The target is the intracellular proteinase inhibitor BsuPI domain-containing protein from Geomicrobium.

Target sequence (possibly a single domain): MLALKVNAVNEKKGVTVWVSVQNESEEVAELLFNTSQRISIAVYDDNQKRVYRSESEWMYLQVVEHVMLQANEEVVFQEKMPSSYFEEGHTYKGSVRLAVHTINDEKTLQQPQTFTFTRQELS

Starting nanobody, numbered sequentially along the chain: EVQLVESGGGVVQPGGSLRLSCVASRIDISGHQIAWYRQTPGNQRDWLATILFYGLASYADSVKGRFTVSRDNAKNTVYLQMNSLRPEDTALYYCRDVQRSYWGQGTLVTVSS

Predicted starting complex, target first:
Amino acid sequence: MLALKVNAVNEKKGVTVWVSVQNESEEVAELLFNTSQRISIAVYDDNQKRVYRSESEWMYLQVVEHVMLQANEEVVFQEKMPSSYFEEGHTYKGSVRLAVHTINDEKTLQQPQTFTFTRQELS
Amino acid sequence: EVQLVESGGGVVQPGGSLRLSCVASRIDISGHQIAWYRQTPGNQRDWLATILFYGLASYADSVKGRFTVSRDNAKNTVYLQMNSLRPEDTALYYCRDVQRSYWGQGTLVTVSS
Repeated sequence: MLALKVNAVNEKKGVTVWVSVQNESEEVAELLFNTSQRISIAVYDDNQKRVYRSESEWMYLQVVEHVMLQANEEVVFQEKMPSSYFEEGHTYKGSVRLAVHTINDEKTLQQPQTFTFTRQELS
Repeated sequence: EVQLVESGGGVVQPGGSLRLSCVASRIDISGHQIAWYRQTPGNQRDWLATILFYGLASYADSVKGRFTVSRDNAKNTVYLQMNSLRPEDTALYYCRDVQRSYWGQGTLVTVSS
């Protein structure tokens, strides 16, 4: 079982989302990705309007890659969301999922992880 | 093409210390997550520690408090400092970029009296 932990960090030029992925099983987890994309983020304002989507901001290489996680191993993925998407002082709700195609040769039903942040530029 | 080369293994007595090196070529490791693993015959490679972004590190419970991972980007090198070594730490030790699927030859650590 993969455990996701999500944290959004305000930075001068935007908001960085990091996603910790940990293999909590005793078996090796082989994550197959069909592109260079690792995570997919969507962010919504307080009217539930989508203001950001990973696939709209970034282009991905069309390559197949494997990430092998040993038992209890953790890897971190990051995505930087430009400041132009967010208003100072506003609170947003996000969801993130792994952009994984299969885990150990099975198609995955990964549940999205939700997070919130309030845009505040660092002083 | 891309290579990570482990070194620094050797024979050490129980309670001793050893520092392993993982030297990268053809990549700049400053943007990469590098992990250490060990393997004994007949078993899968066990994950030990990962050096993450921002100087953070993650450790397996079996080595927490005894092993420390660190990075020197100027030397394109990741280190594994191993303290309070025990006979059960005897293994072949590997480093790897977590997002890549290649393994080096490893460096042997033997802990025996």

Every structure and binding outcome here comes from prediction, and nothing has been measured.

## Variant 1: Gln99Leu

With Gln99Leu in the nanobody's CDR3, computed binding goes up. Glutamine rests against target Phe77, and leucine keeps that contact while also reaching target Val67. A nonpolar side chain probably suits these greasy strand residues better than an amide does. This variant becomes the running best.

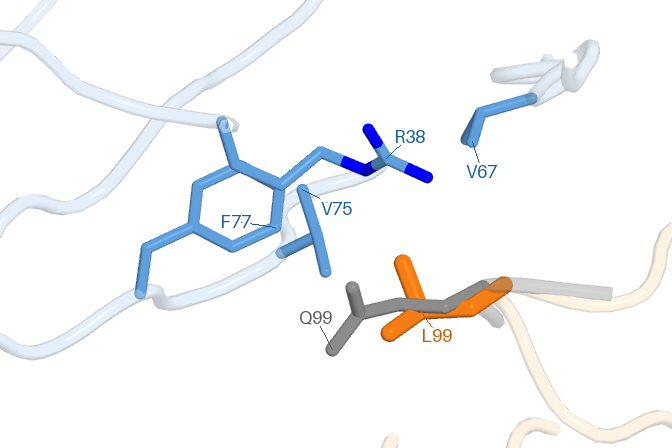
Gln99Leu beside target Val67, Val75 and Phe77, with the old side chain gray, the new one orange and target residues blue. Dashes in these pictures mark polar contacts in a single prediction; the text follows the consensus of the predictions, so the two can differ.

## Variant 2: Thr50Asn

Thr50Asn, in CDR2, underperforms badly in silico and is dropped. Threonine only grazes target Glu74, yet with asparagine the complex has no reliable predicted arrangement. So light a contact does not explain the loss, though threonine may help support the nanobody's own structure.

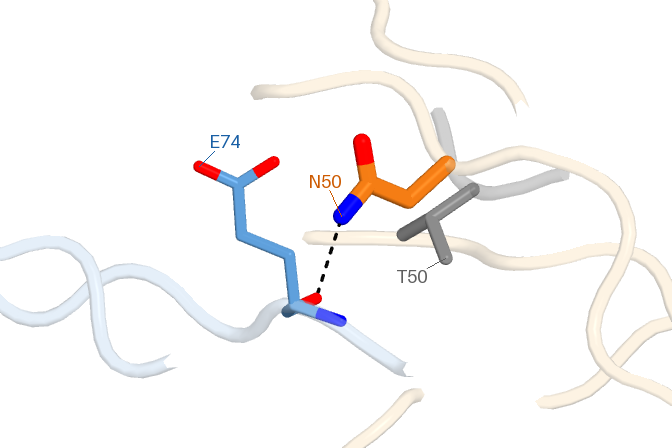
Thr50Asn shown with target Glu74.

## Variant 3: Gln33Phe

The CDR1 swap Gln33Phe sends computed binding sharply down, so Gln33 stays. Glutamine lies against target Val76 and hydrogen-bonds to its backbone. Phenylalanine cannot make that bond and is bulkier, which may be why the model no longer places the nanobody with confidence.

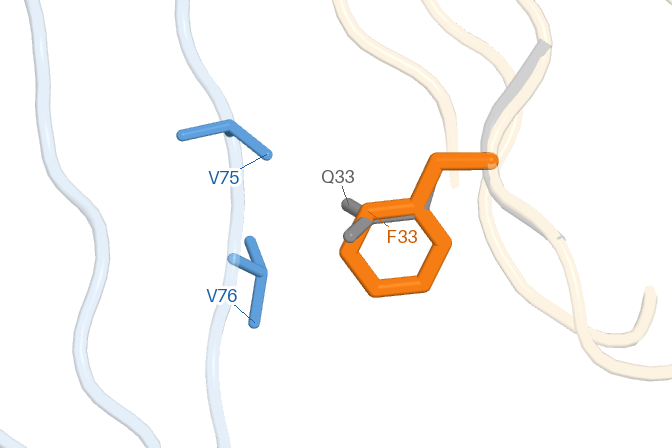
Gln33Phe, laid onto the earlier design's pose, near target Val75 and Val76.

## Variant 4: Thr50Val and Tyr54Met

Pairing Thr50Val with Tyr54Met in CDR2 underperforms by a wide margin in silico, and neither is kept. Valine removes the hydroxyl near target Glu74, while methionine removes the ring that lies on target Trp18. No dependable binding geometry emerges, and either swap could be responsible.

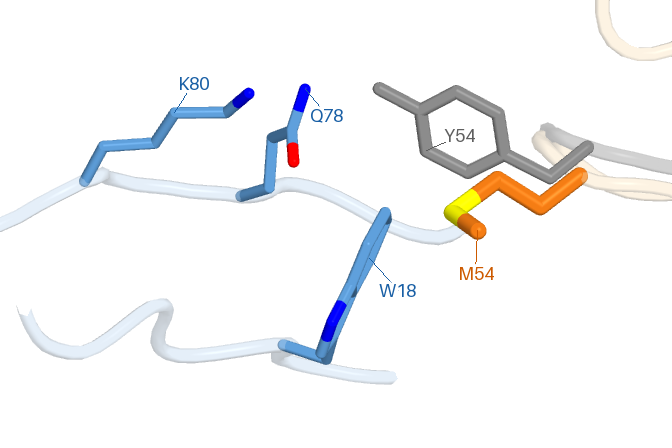
Tyr54Met with target Trp18, Gln78 and Lys80.

## Variant 5: Leu52Phe

Leu52Phe, also in CDR2, outperforms the running best in silico and takes its place. Leucine contacts target Val76, whereas phenylalanine covers both Val76 and Glu74. Alternate residues of a strand point the same way, so the broad ring plausibly spans a surface that leucine only partly covers.

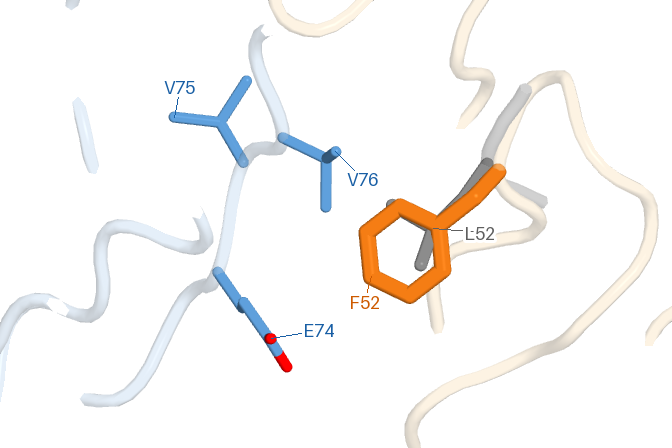
Leu52Phe against target Glu74, Val75 and Val76.

## Variant 6: Phe53Tyr and Ser101Ile

Computed binding goes down when Phe53Tyr in CDR2 is combined with Ser101Ile in CDR3. Phe53 sits against target Trp18, Val76 and Gln78, but tyrosine retains only Trp18. Isoleucine presses on target His66 and Met68, which serine merely brushes. The loss at 53 may outweigh that gain, but the effects cannot be separated. Both swaps are discarded.

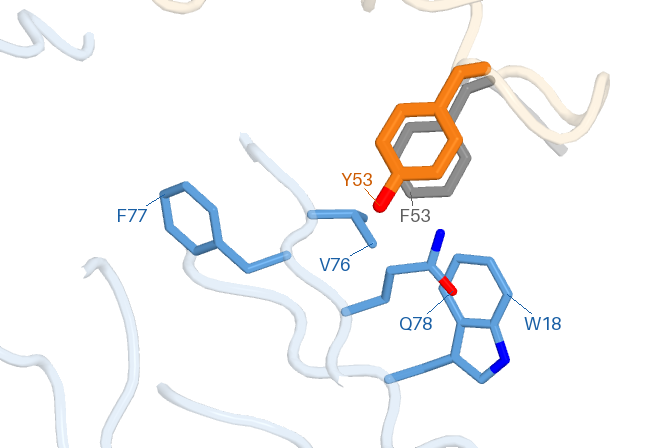
Phe53Tyr with target Trp18, Val76, Phe77 and Gln78.

## Variant 7: Phe53Gly

Phe53Gly underperforms in silico, leaving the running best unchanged. Without a side chain, the position loses its hold on target Trp18, Val76 and Gln78. The ring's coverage of this patch appears to matter, and glycine may also loosen CDR2.

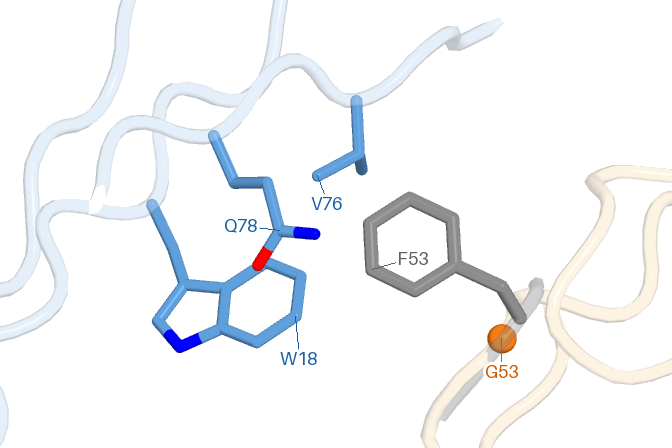
Phe53Gly near target Trp18, Val76 and Gln78.

## Variant 8: Val98Trp

After Val98Trp in CDR3, computed binding goes down, and the swap is set aside. Valine touches target Val75, and tryptophan extends to Val67 and Phe77 as well. However, the nanobody's Leu99 loses Phe77, suggesting that the large indole displaces a well-placed neighbor.

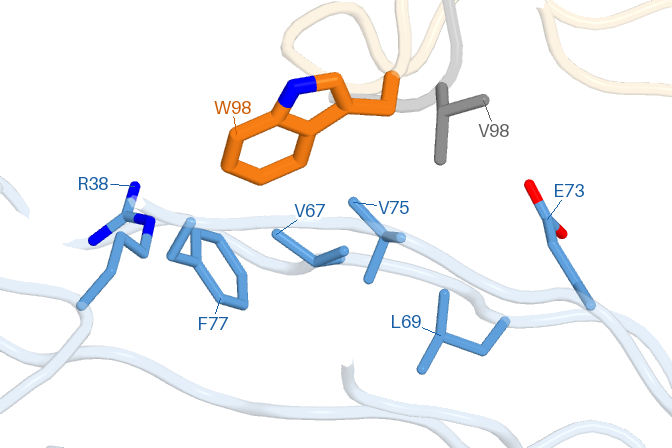
Val98Trp among target Val67, Glu73, Val75 and Phe77.

## Variant 9: Ser101Arg

Ser101Arg leaves computed binding about level and is not carried forward. Where serine skims target His66 and Met68, arginine lies along His66 and forms a salt bridge with target Glu30. The nanobody's Gln44 also gains a hydrogen bond to the backbone of target Glu26. The cost of ordering and desolvating these polar groups may cancel their benefit.

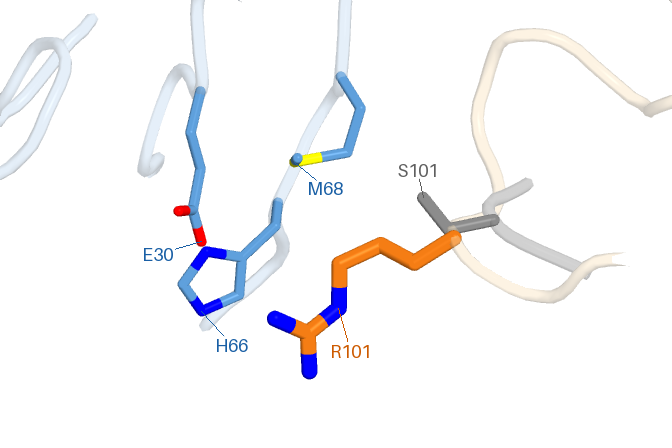
Ser101Arg with target Glu30, His66 and Met68.

## Variant 10: Val98Asn

The Val98Asn variant underperforms in silico and is dropped. Asparagine keeps valine's contact with target Val75 and adds hydrogen bonds to target Glu73 and the backbone of Glu74. The contacts alone do not explain the decline, although the new bonds may not repay the cost of taking an amide out of water.

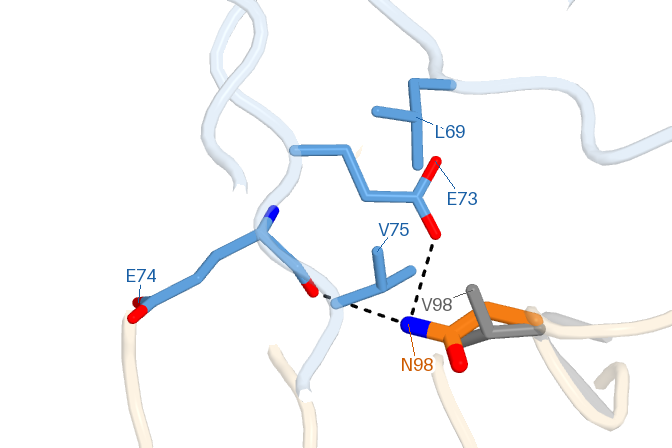
Val98Asn beside target Glu73, Glu74 and Val75.

## Variant 11: Val98Ile and Leu99His

Together, Val98Ile and Leu99His bring computed binding down, so the running best stands. Isoleucine meets target Val75 just as valine does. Histidine keeps target Val67 and hydrogen-bonds to target Arg38, but gives up leucine's contacts with Val75 and Phe77. That lost nonpolar packing is a plausible cause, though neither swap is tested alone.

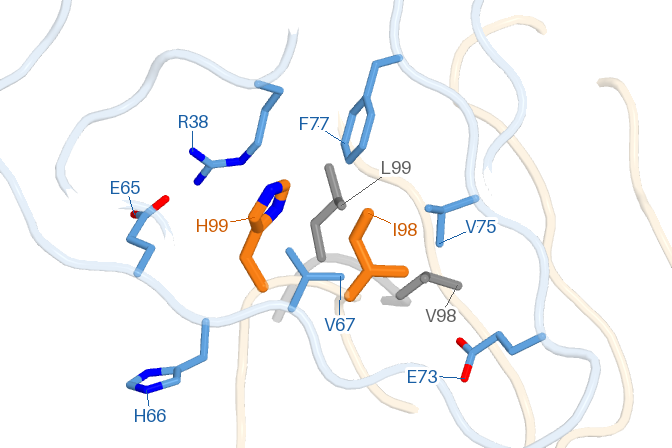
Leu99His and Val98Ile with target Arg38, Val67, Val75 and Phe77.

## Variant 12: Arg96His

Arg96His, in CDR3, underperforms in silico and is not kept. Arginine forms a salt bridge with target Glu73 and a hydrogen bond to the backbone of target Met68. Histidine, shorter and mostly uncharged, makes no lasting contact with the target. The nanobody's Leu99 also slips off target Phe77, hinting that Arg96 helps position the loop.

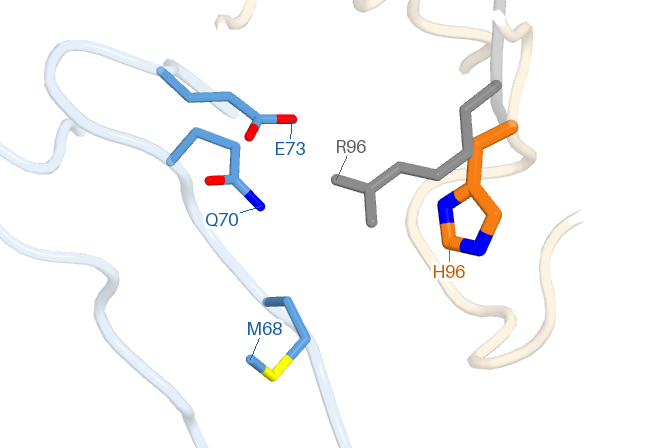
Arg96His near target Met68, Gln70 and Glu73.

## Variant 13: Arg96Gln

Computed binding goes down steeply with Arg96Gln, and Arg96 remains. Glutamine can donate hydrogen bonds but has no charge to pair with target Glu73, and the predicted placement becomes uncertain. Taken with the histidine result, this suggests that the site needs arginine's reach and positive charge.

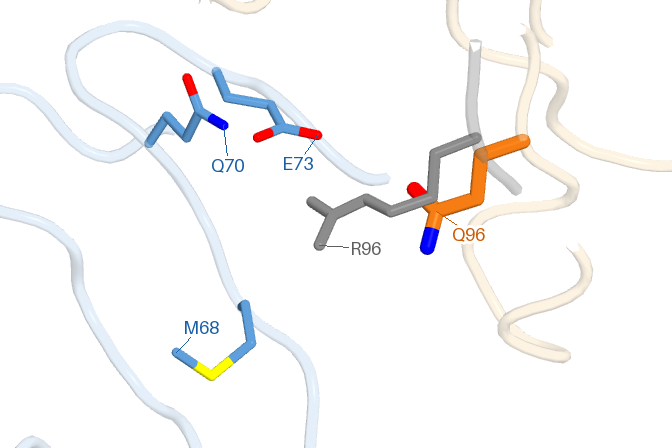
Arg96Gln shown with target Met68, Gln70 and Glu73.

## Variant 14: Ala57Thr

The CDR2 swap Ala57Thr outperforms in silico and joins the running best. Neither alanine nor threonine makes persistent contact with the target, so the interface offers no explanation. Threonine favors extended backbones and might steady this part of the nanobody, but that is conjecture.

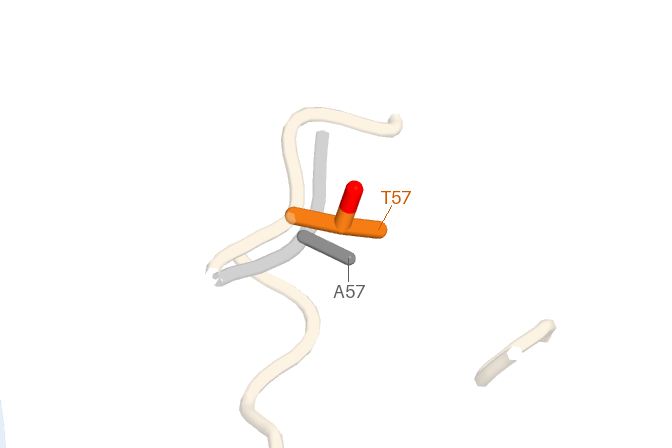
Ala57Thr, with no target residue close enough to be drawn.

## Variant 15: Thr50Asp and Phe52Tyr

Thr50Asp plus Phe52Tyr drives computed binding far down, and both are abandoned. In the running best, Thr50 just reaches target Glu74 and Phe52 covers target Glu74, Val75 and Val76. The variant yields no trustworthy model of the complex. Aspartate could be repelled by target Glu73 and Glu74, or tyrosine's hydroxyl could disturb the ring's fit.

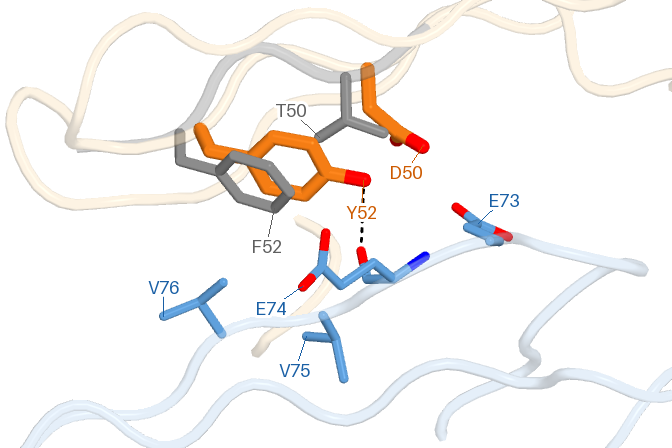
Phe52Tyr and Thr50Asp beside target Glu73, Glu74, Val75 and Val76.

## Variant 16: Val98Ala and Ser101Asn

With Val98Ala and Ser101Asn, computed binding goes up, and the pair enters the running best. Alanine trades valine's packing against target Val75 for glancing contacts with Val67, Met68, Glu73 and Val75. Asparagine settles on target Met68, which serine only grazes. The nanobody's Leu99 shifts from target Val67 toward Val75, and its Phe53 engages target Gln78. A smaller residue at 98 may let CDR3 seat better, but neither swap can be credited alone.

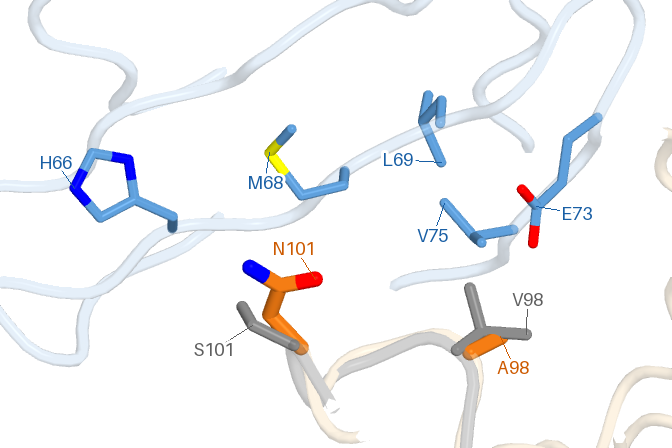
Val98Ala and Ser101Asn with target His66, Met68, Glu73 and Val75.

## Variant 17: Leu99Ile and Asn101Asp

The combination of Leu99Ile and Asn101Asp underperforms heavily in silico and is discarded. Isoleucine keeps leucine's contacts with target Val75 and Phe77, while aspartate largely withdraws from target Met68. The nanobody's Leu56 gains contact with target Trp18. These modest shifts hardly explain so large a drop, though a negative charge beside Met68 or isoleucine's different branching could contribute.

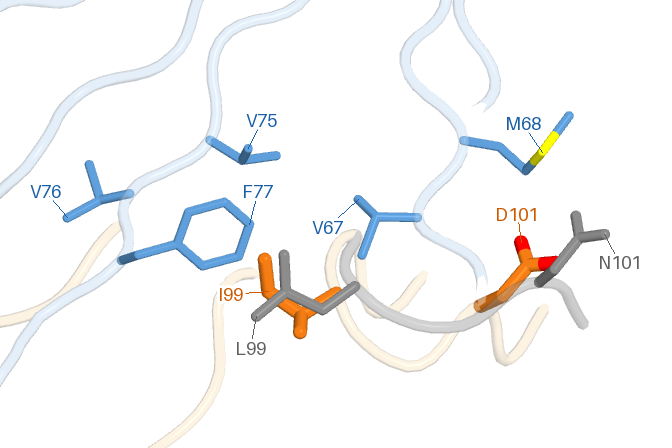
Leu99Ile and Asn101Asp near target Met68, Val75 and Phe77.

## Variant 18: Thr50Lys and Tyr54Asn

Thr50Lys with Tyr54Asn takes computed binding a long way down, and neither is adopted. Unlike threonine, lysine forms a salt bridge with target Glu73, lies against Glu74 and hydrogen-bonds to its backbone. Meanwhile, the nanobody's Ser58 loses its hydrogen bond to Glu74, and asparagine scarcely reaches target Trp18, where tyrosine packs. Crowding at 50, the missing ring at 54 or both may outweigh the new charge pair.

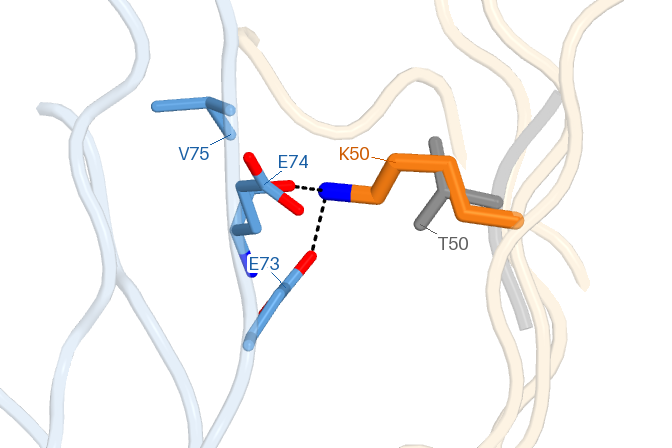
Thr50Lys against target Glu73, Glu74 and Val75.

## Variant 19: Leu99Tyr

Leu99Tyr underperforms markedly in silico, so leucine stays. Tyrosine still contacts target Val75 and Phe77 and adds a hydrogen bond to the backbone of target Val76. Nothing in these contacts accounts for the fall, although fitting a long, rigid side chain here may strain CDR3.

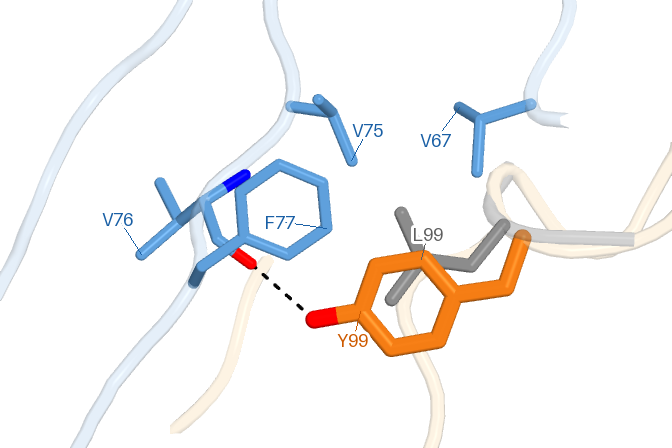
Leu99Tyr among target Val67, Val75, Val76 and Phe77.

## What the target wants

The best design overall is variant 16, which carries Leu52Phe, Ala57Thr, Val98Ala, Gln99Leu and Ser101Asn. It far outperforms the starting nanobody in silico, and its interface is predicted with confidence.

Final sequence: EVQLVESGGGVVQPGGSLRLSCVASRIDISGHQIAWYRQTPGNQRDWLATIFFYGLTSYADSVKGRFTVSRDNAKNTVYLQMNSLRPEDTALYYCRDALRNYWGQGTLVTVSS

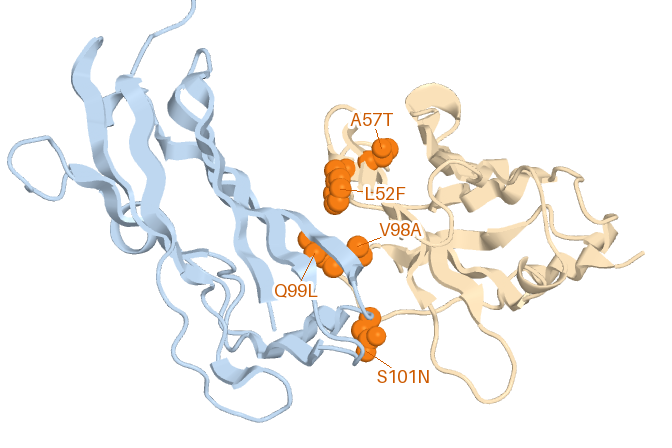
The final complex, with the target pale blue, the nanobody pale orange and side chains that differ from the start as orange spheres.

The predictions favor a binder that grips the target strand around Glu73 to Gln78 with a few polar anchors. Arg96 pairs with target Glu73 and bonds to the Met68 backbone, Gln33 bonds to the target's Val76 backbone, and Ser58 bonds to target Glu74. In the nanobody's framework, Tyr37 and Trp47 lie against target Gln70 and Glu73, and Gln44 reaches the target's Glu26 backbone. The framework residues and Ser58 are never varied, so their importance is untested.

Around these anchors, the predictions favor closely fitted packing: phenylalanine at 52 over target Glu74 to Val76, rings at 53 and 54 on target Trp18, and leucine at 99 on target Val75 and Phe77. A small alanine at 98 does well when paired with a neutral asparagine at 101 on target Met68. Threonine is preferred to alanine at 57 for reasons that remain unclear.

The predictions argue against replacing Gln33, Arg96 or Thr50, although only asparagine is tested alone at 50. They also disfavor removing the ring at 53, putting tryptophan or asparagine at 98, and putting tyrosine at 99. Added hydrogen bonds and salt bridges repeatedly fail to raise computed binding here, so a new contact is best judged alongside what it might displace.